A minibinder against a glyoxalase-superfamily protein

A surface of methionines and branched aliphatic side chains offers a binder plenty to bury but few directional bonds to fix its position. Such was the site on this target, a putative 3-demethylubiquinone-9 3-methyltransferase from Chitinophagaceae, where a largely nonpolar helical face adjoined strands and charged loops. All structures and binding effects described here were computed, and none was measured.

Target sequence: MQKLNSQKLTTMLCFNGKAEEAVKFYKDLFPGTTVGNELRAGDNGPAPKGTLITASFNIFGQDFVALNFGPQGQFNDSVSFVIPAETQEDIDKYWNALTSDGGQESMCGWCKDKFGLSWQVTPPRLIELITHKDPAKAGAAMQAMMKMKKIVLADLEAAVSAA

Starting binder, a helical protein of 78 residues: MTLYELAAEAARGNDAFLKHTMKKMAKVYEAVEERDPDAADRLIEELEELLRSNGVSEEEIREIIDALEEEFGYRRRR

Predicted starting complex, target first:
């Protein structure tokens, strides 16, 4: 198979002591996630032996490295990852997991996980509905979306059908 | 024109910008429903800046904010 471009960026995620927990969380949540090279503390460093220093992992074909940067690093919502969950089952799965146990809901499919990383759990169908060629239907979809935290496809479809 | 028609027109087919504009408007709605006028006023300013930094004209911004205030039953203080 031909590769068009073999250069890829790697996203470095800096956690406050929680890198190993985060990698396990993402591996359990996202189908097909792989964990690659891990670097762990040996006997002669400042961290206890076996402490995770870095771990590479891949979610949906995208490469990451997790490390602990210390208490001063914080995520913000100027960076977010968009999960194009296609079904309500997938939307519910990702939303419930990301917003549980210290995560936070926000509007229009935005949320933060318990590590503070920002996500958008939004189906491709959402864009289709809010950009519907019929302005009344697009407006109805937008009005319904504006009142949601988790995206509920049935409510969007009902709003569009009634318009 | 409705708020939603104005937002769609301002987006000029940029789906990501429309989606982000919708989120900002939803944050304003949430602040109004929670009866938090300081947050609502700040979020309206953030929406104006989002629109402005993406090339939306001052006249279009004014139309959008007027429609938003009517739709949400809220008037920015001043």
């Amino acid at each position: 198979m031909q590769k068009l471009n073999s250069q890829k960026l790697t996203t470095m995620l800096c956690f406050n002591g929680k890198a190993e927990e985060a990698v396990k969380f993402y591996k359990d949540l996202f189908p097909g996630t792989t964990v690659g090279n891990e670097l762990r503390a040996g006997d002669n460093g400042p961290a206890p032996k076996g402490t995770l220093i870095t771990a590479s992992f891949n979610i949906f074909g995208q490469d990451f490295v997790a490390l602990n940067f210390g208490p001063q690093g914080q995520f913000n919502d100027s960076v977010s990852f968009v999960i194009p969950a296609e079904t309500q089952e997938d939307i519910d799965k990702y939303w419930n997991a990301l917003t549980s146990d210290g995560g936070q809901e926000s509007m229009c499919g935005w949320c933060k996980d318990k590590f503070g990383l920002s996500w958008q759990v939004t189906p491709p169908r959402l864009i289709e509905l809010i950009t519907h060629k019929d302005p009344a239907k697009a407006g109805a979809a937008m009005q319904a979306m504006m009142k949601m935290k988790k995206i509920v496809l049935a409510d969007l479809e009902a709003a569009v059908s009634a318009a | 024109m409705t708020l939603y028609e104005l937002a769609a027109e301002a987006a000029r087919g940029n789906d990501a910008f429309l989606k982000h504009t919708m989120k900002k408007m939803a944050k304003v709605y949430e602040a109004v429903e929670e009866r938090d006028p300081d947050a609502a006023d700040r979020l309206i300013e953030e929406l104006e800046e989002l629109l402005r930094s993406n090339g939306v004209s001052e006249e279009e911004i004014r139309e959008i904010i007027d429609a938003l205030e009517e739709e949400f039953g809220y008037r920015r203080r001043r």

Every swap was made in the binder, and each trial was compared with the baseline, the best design up to that point.

The first trial was Ala8→Arg + Lys19→Met. Ala8, in the first helix, grazed the target's Met142; Lys19, in the second, hydrogen-bonded to the target's Gln120 and Thr122 and lay against Thr122 and Ile127. For this variant, predicted affinity improved, and it became the baseline. Arg8 hydrogen-bonded to the target's backbone at His132 and covered Ala138 and Met142, while Met19 settled among Leu126, Ile127, Ile130 and Met145. Burying that nonpolar cluster may have outweighed the lost hydrogen bonds, though either swap could have supplied the gain.

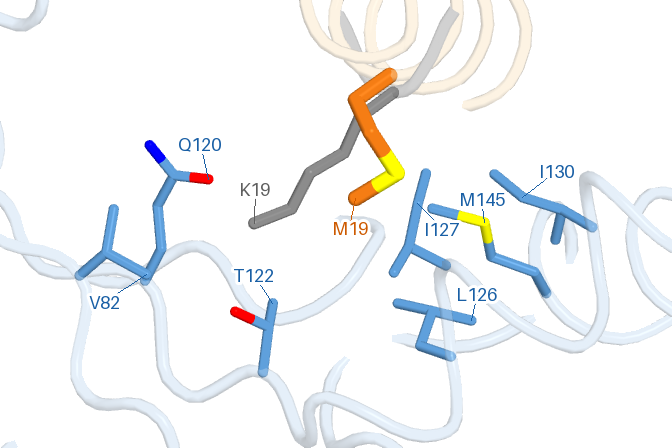
Lys19→Met, with the old side chain gray, the new one orange and target residues, including Leu126, Ile127, Ile130 and Met145, blue. Dashes in these pictures mark polar contacts in a single prediction; the text follows the consensus of the predictions, so the two can differ.

In Asp15→Thr + Phe72→Leu, the second-helix aspartate had rested on the target's Ile127 and the fourth-helix phenylalanine on its Met146. Introduced together, the swaps gave an improved computed affinity, and both were kept. Thr15 still met Ile127, whereas Leu72 only brushed Met146. An uncharged, methyl-bearing threonine plausibly suited isoleucine better than a carboxylate did, but the effects were not separated.

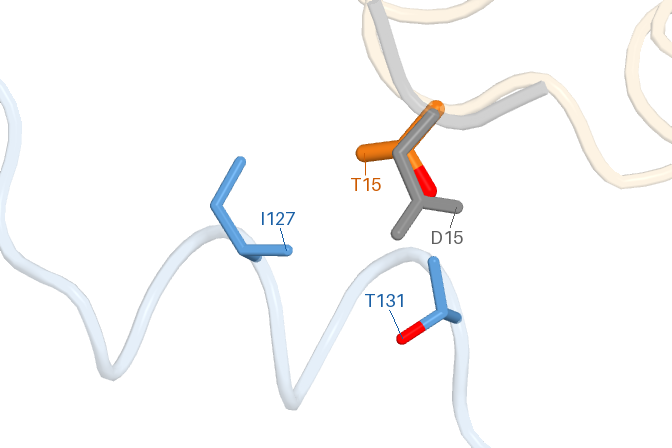
Asp15→Thr beside the target's Ile127 and Thr131.

Glu70→Lys reversed a fourth-helix charge that had no lasting contact with the target. According to the prediction, the binder was about as good at holding the target as before, and the baseline stood. The lysine found no partner either, which probably explained the indifference.

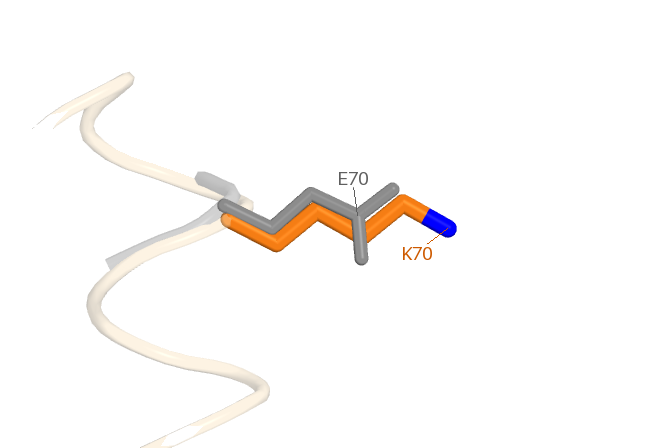
Glu70→Lys, with no target residue near enough to draw.

Met25→Ile changed a second-helix residue that lightly touched the target's Met146. Set against the target, the variant showed a large predicted loss in affinity and was dropped. Ile25 touched Met146 just as lightly, but the binder's Tyr29 shifted from Lys147 to Met146, its Lys27 left Met107, and its Glu71 lost a hydrogen bond to Gln143. These scattered changes suggested that Met25 helped set how the binder's helices met the site.

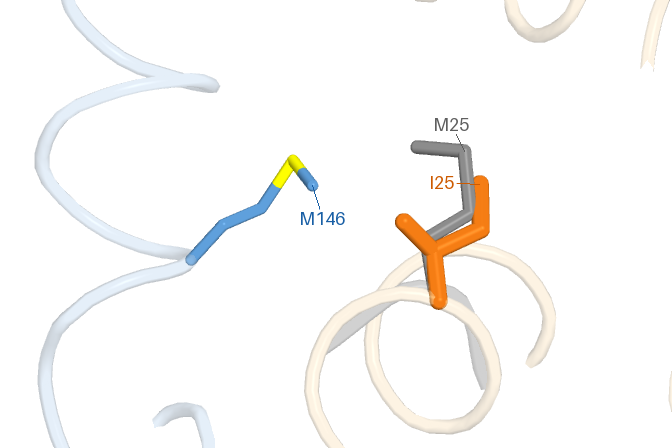
Met25→Ile near the target's Met146.

Lys23→Gly + Met25→Phe altered the same methionine along with a second-helix lysine that paired with the target's Asp77 and leaned on Trp110. Predicted affinity declined steeply, and neither swap was retained. The binder could no longer be placed reliably, so new contacts were unknown. Glycine removes a side chain and weakens a helix, and a rigid ring may fit poorly in place of methionine; either could have mattered.

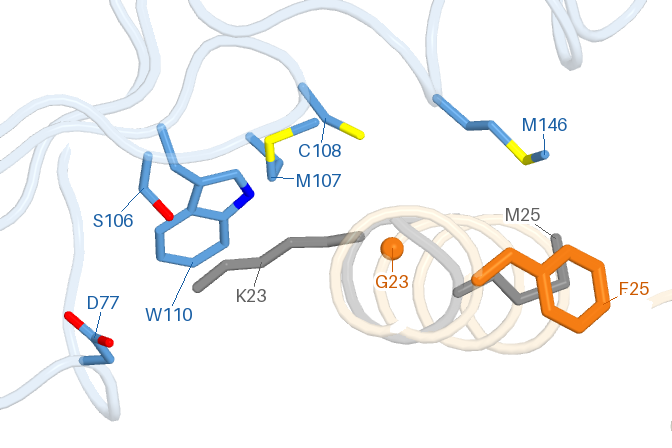
Lys23→Gly + Met25→Phe, with the target's Asp77, Met107, Trp110 and Met146.

Leu18→Tyr enlarged a second-helix residue that skimmed the target's Ile130 and Met142. This swap gave a badly compromised computed affinity and was discarded. No trustworthy binding arrangement emerged. The space beside these nonpolar residues may have been too tight for a ring, or offered nothing to its hydroxyl.

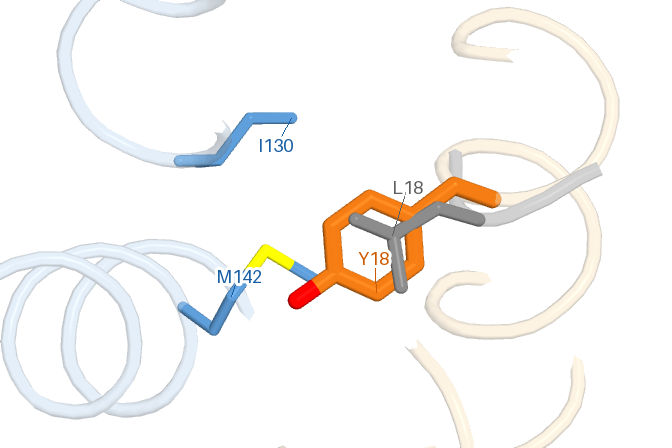
Leu18→Tyr facing the target's Ile130 and Met142.

Lys23→Ile + Tyr29→His replaced the lysine at the target's Asp77 and Trp110, and a second-helix tyrosine lying on its Lys147. The prediction made this binder far worse at holding the target, leaving the baseline unchanged. Its position on the site was uncertain. Both replacements of Lys23 had removed a long, positively charged side chain, a possible common cause, but neither was tested alone.

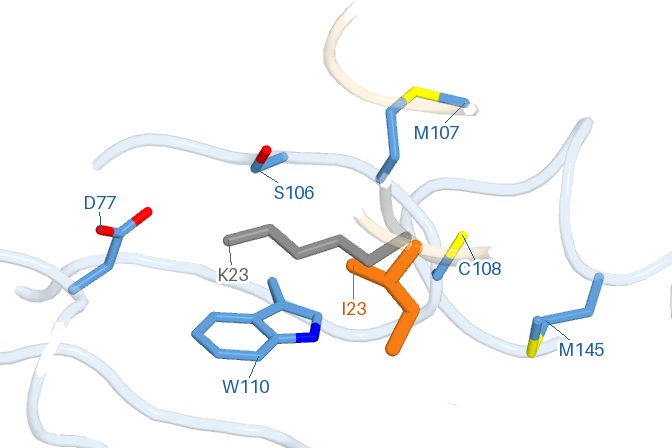
Lys23→Ile near the target's Asp77, Met107 and Trp110.

Glu5→Ser + Arg8→Leu concerned the first helix, where Glu5 grazed the target's Pro135 and Arg8 bonded to the His132 backbone while covering Ala138 and Met142. The variant registered a loss in predicted affinity and was set aside. Ser5 made no persistent contact, Leu8 only brushed Ile130 and Met142, and the binder's Met22 slipped off Met146. Leucine lacks arginine's reach and side-chain hydrogen-bond donors, making it the likelier, though unproven, cause.

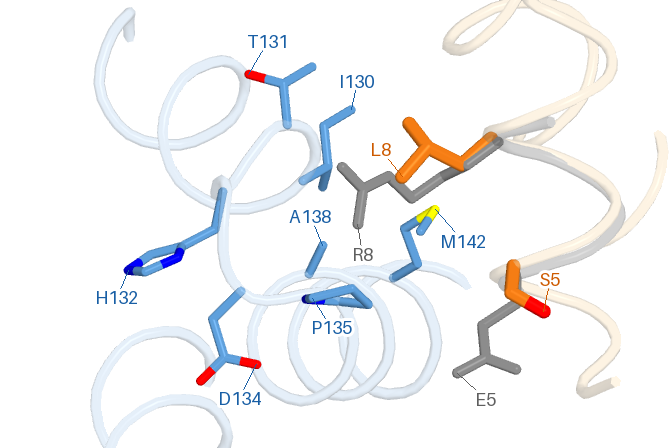
Glu5→Ser + Arg8→Leu, with the target's Ile130, His132, Pro135, Ala138 and Met142.

In Tyr4→Arg + Met19→Leu, the first-helix tyrosine had spanned the target's Gly139, Met142, Gln143 and Met146, and the methionine had filled the cluster around Ile127. For this pair, modelled affinity fell sharply, and the baseline remained. No dependable complex was obtained. Arginine would put a charge where a ring had covered methionines, and branched leucine might fit the cluster less well; their shares were unresolved.

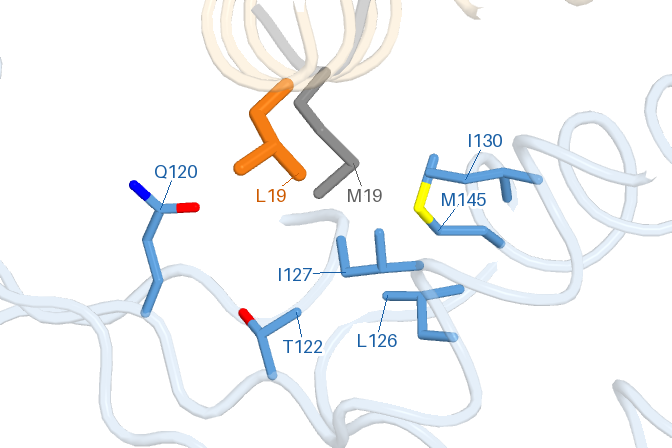
Met19→Leu among the target's Leu126, Ile127, Ile130 and Met145.

Lys27→Glu reversed the charge of a second-helix residue resting on the target's Met107. Introduced alone, it gave an improved predicted affinity and entered the baseline. Glu27 made only glancing contact with Ser106 and Met107, so packing did not explain the gain. A negative charge may have been more comfortable near a part of the site bearing Lys147 and Lys149.

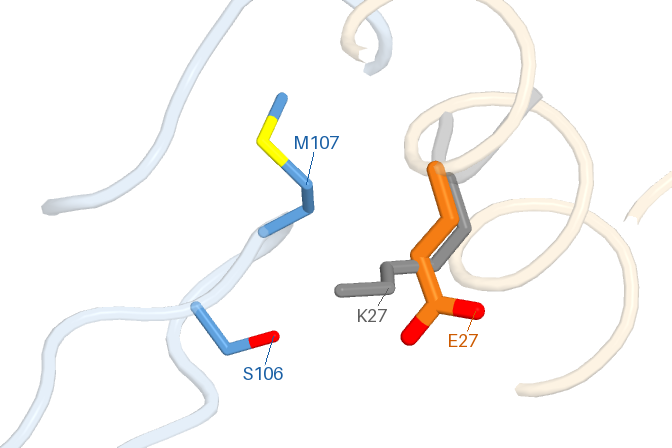
Lys27→Glu beside the target's Ser106 and Met107.

Met25→Ile + Leu72→Met exchanged two residues at the fringe of the target's Met146. According to the prediction, the binder became much worse at holding the target, and the pair was rejected. Both new residues stayed at that fringe, while the binder's Tyr29 again met Met146 and its Tyr4 lost Gly139. Given the earlier result, Ile25 probably sufficed for the loss.

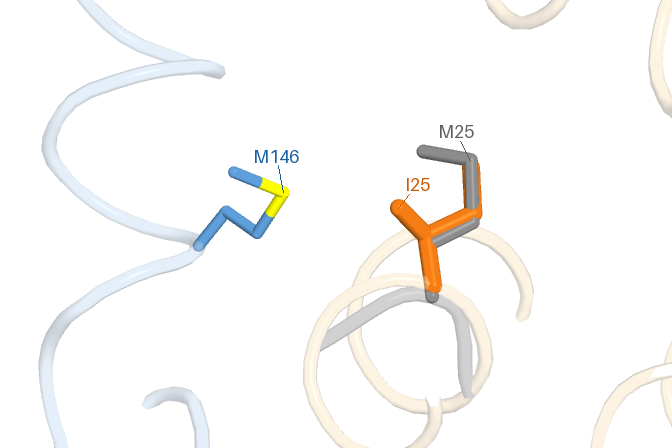
Met25→Ile next to the target's Met146.

Met25→Gly + Glu30→Asn removed the methionine near the target's Met146 and a second-helix glutamate that lay on Met107 and formed a salt bridge with Lys149. The variant suffered a large loss in computed affinity and was not kept. Gly25 remained marginal; Asn30 kept Met107 and hydrogen-bonded to Lys149. The binder's Leu3, Leu18 and Lys23 gained packing, but Tyr4 left Met146 and Arg8 lost His132 and Ala138. This rearrangement again suggested a structural role for Met25, although Asn30 may have contributed.

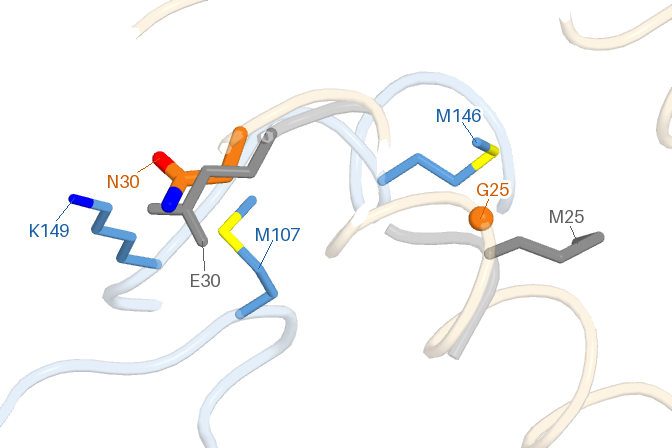
Met25→Gly + Glu30→Asn, with the target's Met107, Met146 and Lys149.

Glu5→Arg + Glu30→Phe replaced the glutamates at the target's Pro135 and at its Met107 and Lys149. For this variant, predicted affinity held roughly steady, and the baseline was retained. Arg5 had no regular partner, while Phe30 spread over Met107, Lys147, Met148 and Lys149. Broader packing may have compensated for the missing salt bridge.

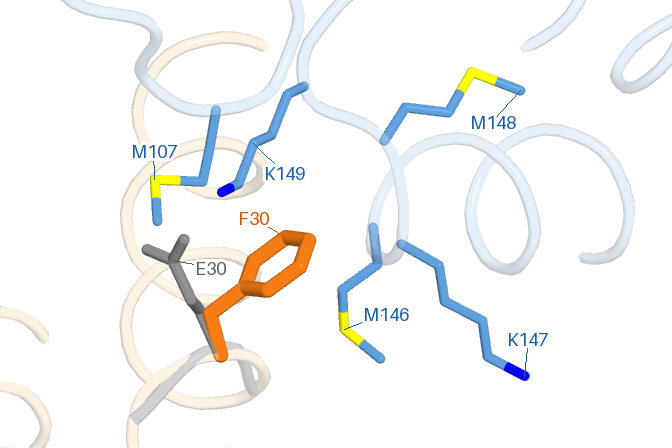
Glu30→Phe against the target's Met107, Lys147, Met148 and Lys149.

Ala26→Pro + Glu30→Ile altered that same Glu30 and a second-helix alanine tucked against the target's Met107 and Met146. Together they gave a severely compromised modelled affinity and were dropped. The binder's placement became doubtful. Proline, which cannot donate a backbone hydrogen bond, likely distorted the helix, though isoleucine was not tested separately.

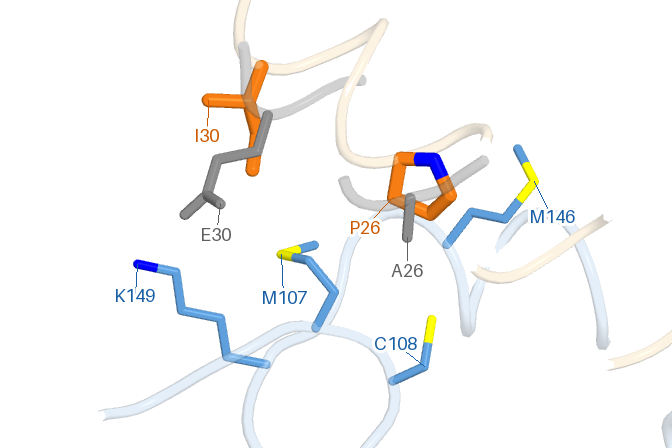
Ala26→Pro + Glu30→Ile, with the target's Met107, Met146 and Lys149.

In Leu3→Ile + Glu71→Asp, the first-helix leucine had brushed the target's Met146 and the fourth-helix glutamate had hydrogen-bonded to Gln143. The binder was predicted to be far worse at holding the target, so the baseline stood. Neither new residue maintained contact, and the binder's Tyr29 moved from Lys147 to Met146. Aspartate was probably too short to reach Gln143, and isoleucine may also have disturbed its helix.

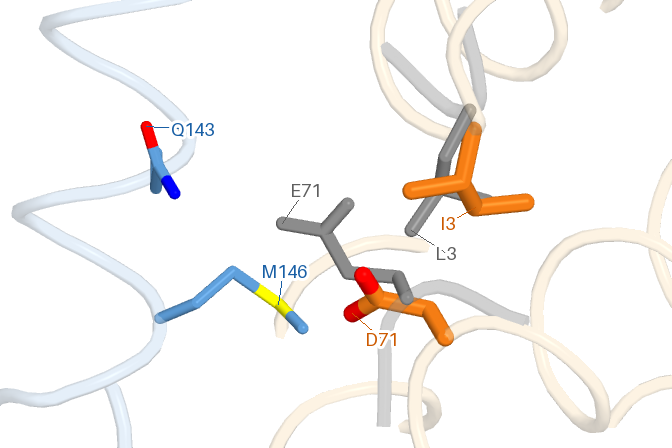
Leu3→Ile + Glu71→Asp near the target's Gln143 and Met146.

The best design therefore carried Ala8→Arg + Asp15→Thr + Lys19→Met + Lys27→Glu + Phe72→Leu. Its predicted binding was far better than that of the starting binder, and its interface was modelled with confidence.

Final sequence: MTLYELAREAARGNTAFLMHTMKKMAEVYEAVEERDPDAADRLIEELEELLRSNGVSEEEIREIIDALEEELGYRRRR

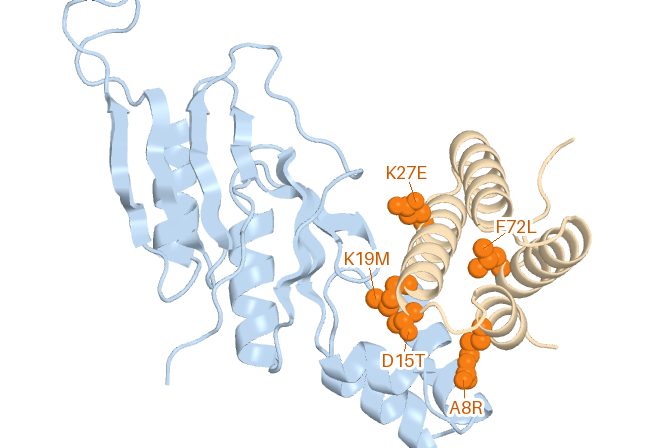
The final complex, with the target pale blue, the binder pale orange and side chains that differ from the start as orange spheres.

The predictions favored a nonpolar centre on the binder: uncharged Thr15, aliphatic Leu18 and flexible Met19 against the target's Leu126, Ile127, Ile130 and Met145, with aromatic Tyr4, Met22 and small Ala26 covering its Met142, Met146 and Met107. Around this they favored long polar side chains, with Arg8 reaching the target's His132 backbone, Glu71 its Gln143 and Lys23 its Trp110, while Tyr29 lay on Lys147. Position 27 preferred glutamate to lysine, position 30 accommodated glutamate or phenylalanine, and the charge at 70 mattered little. The clearest things to avoid were tyrosine at 18 and replacing Met25, despite its slight contact. On the evidence of paired swaps only, the predictions also discouraged glycine or proline in the second helix, arginine at 4, and shorter side chains at 8, 23 and 71.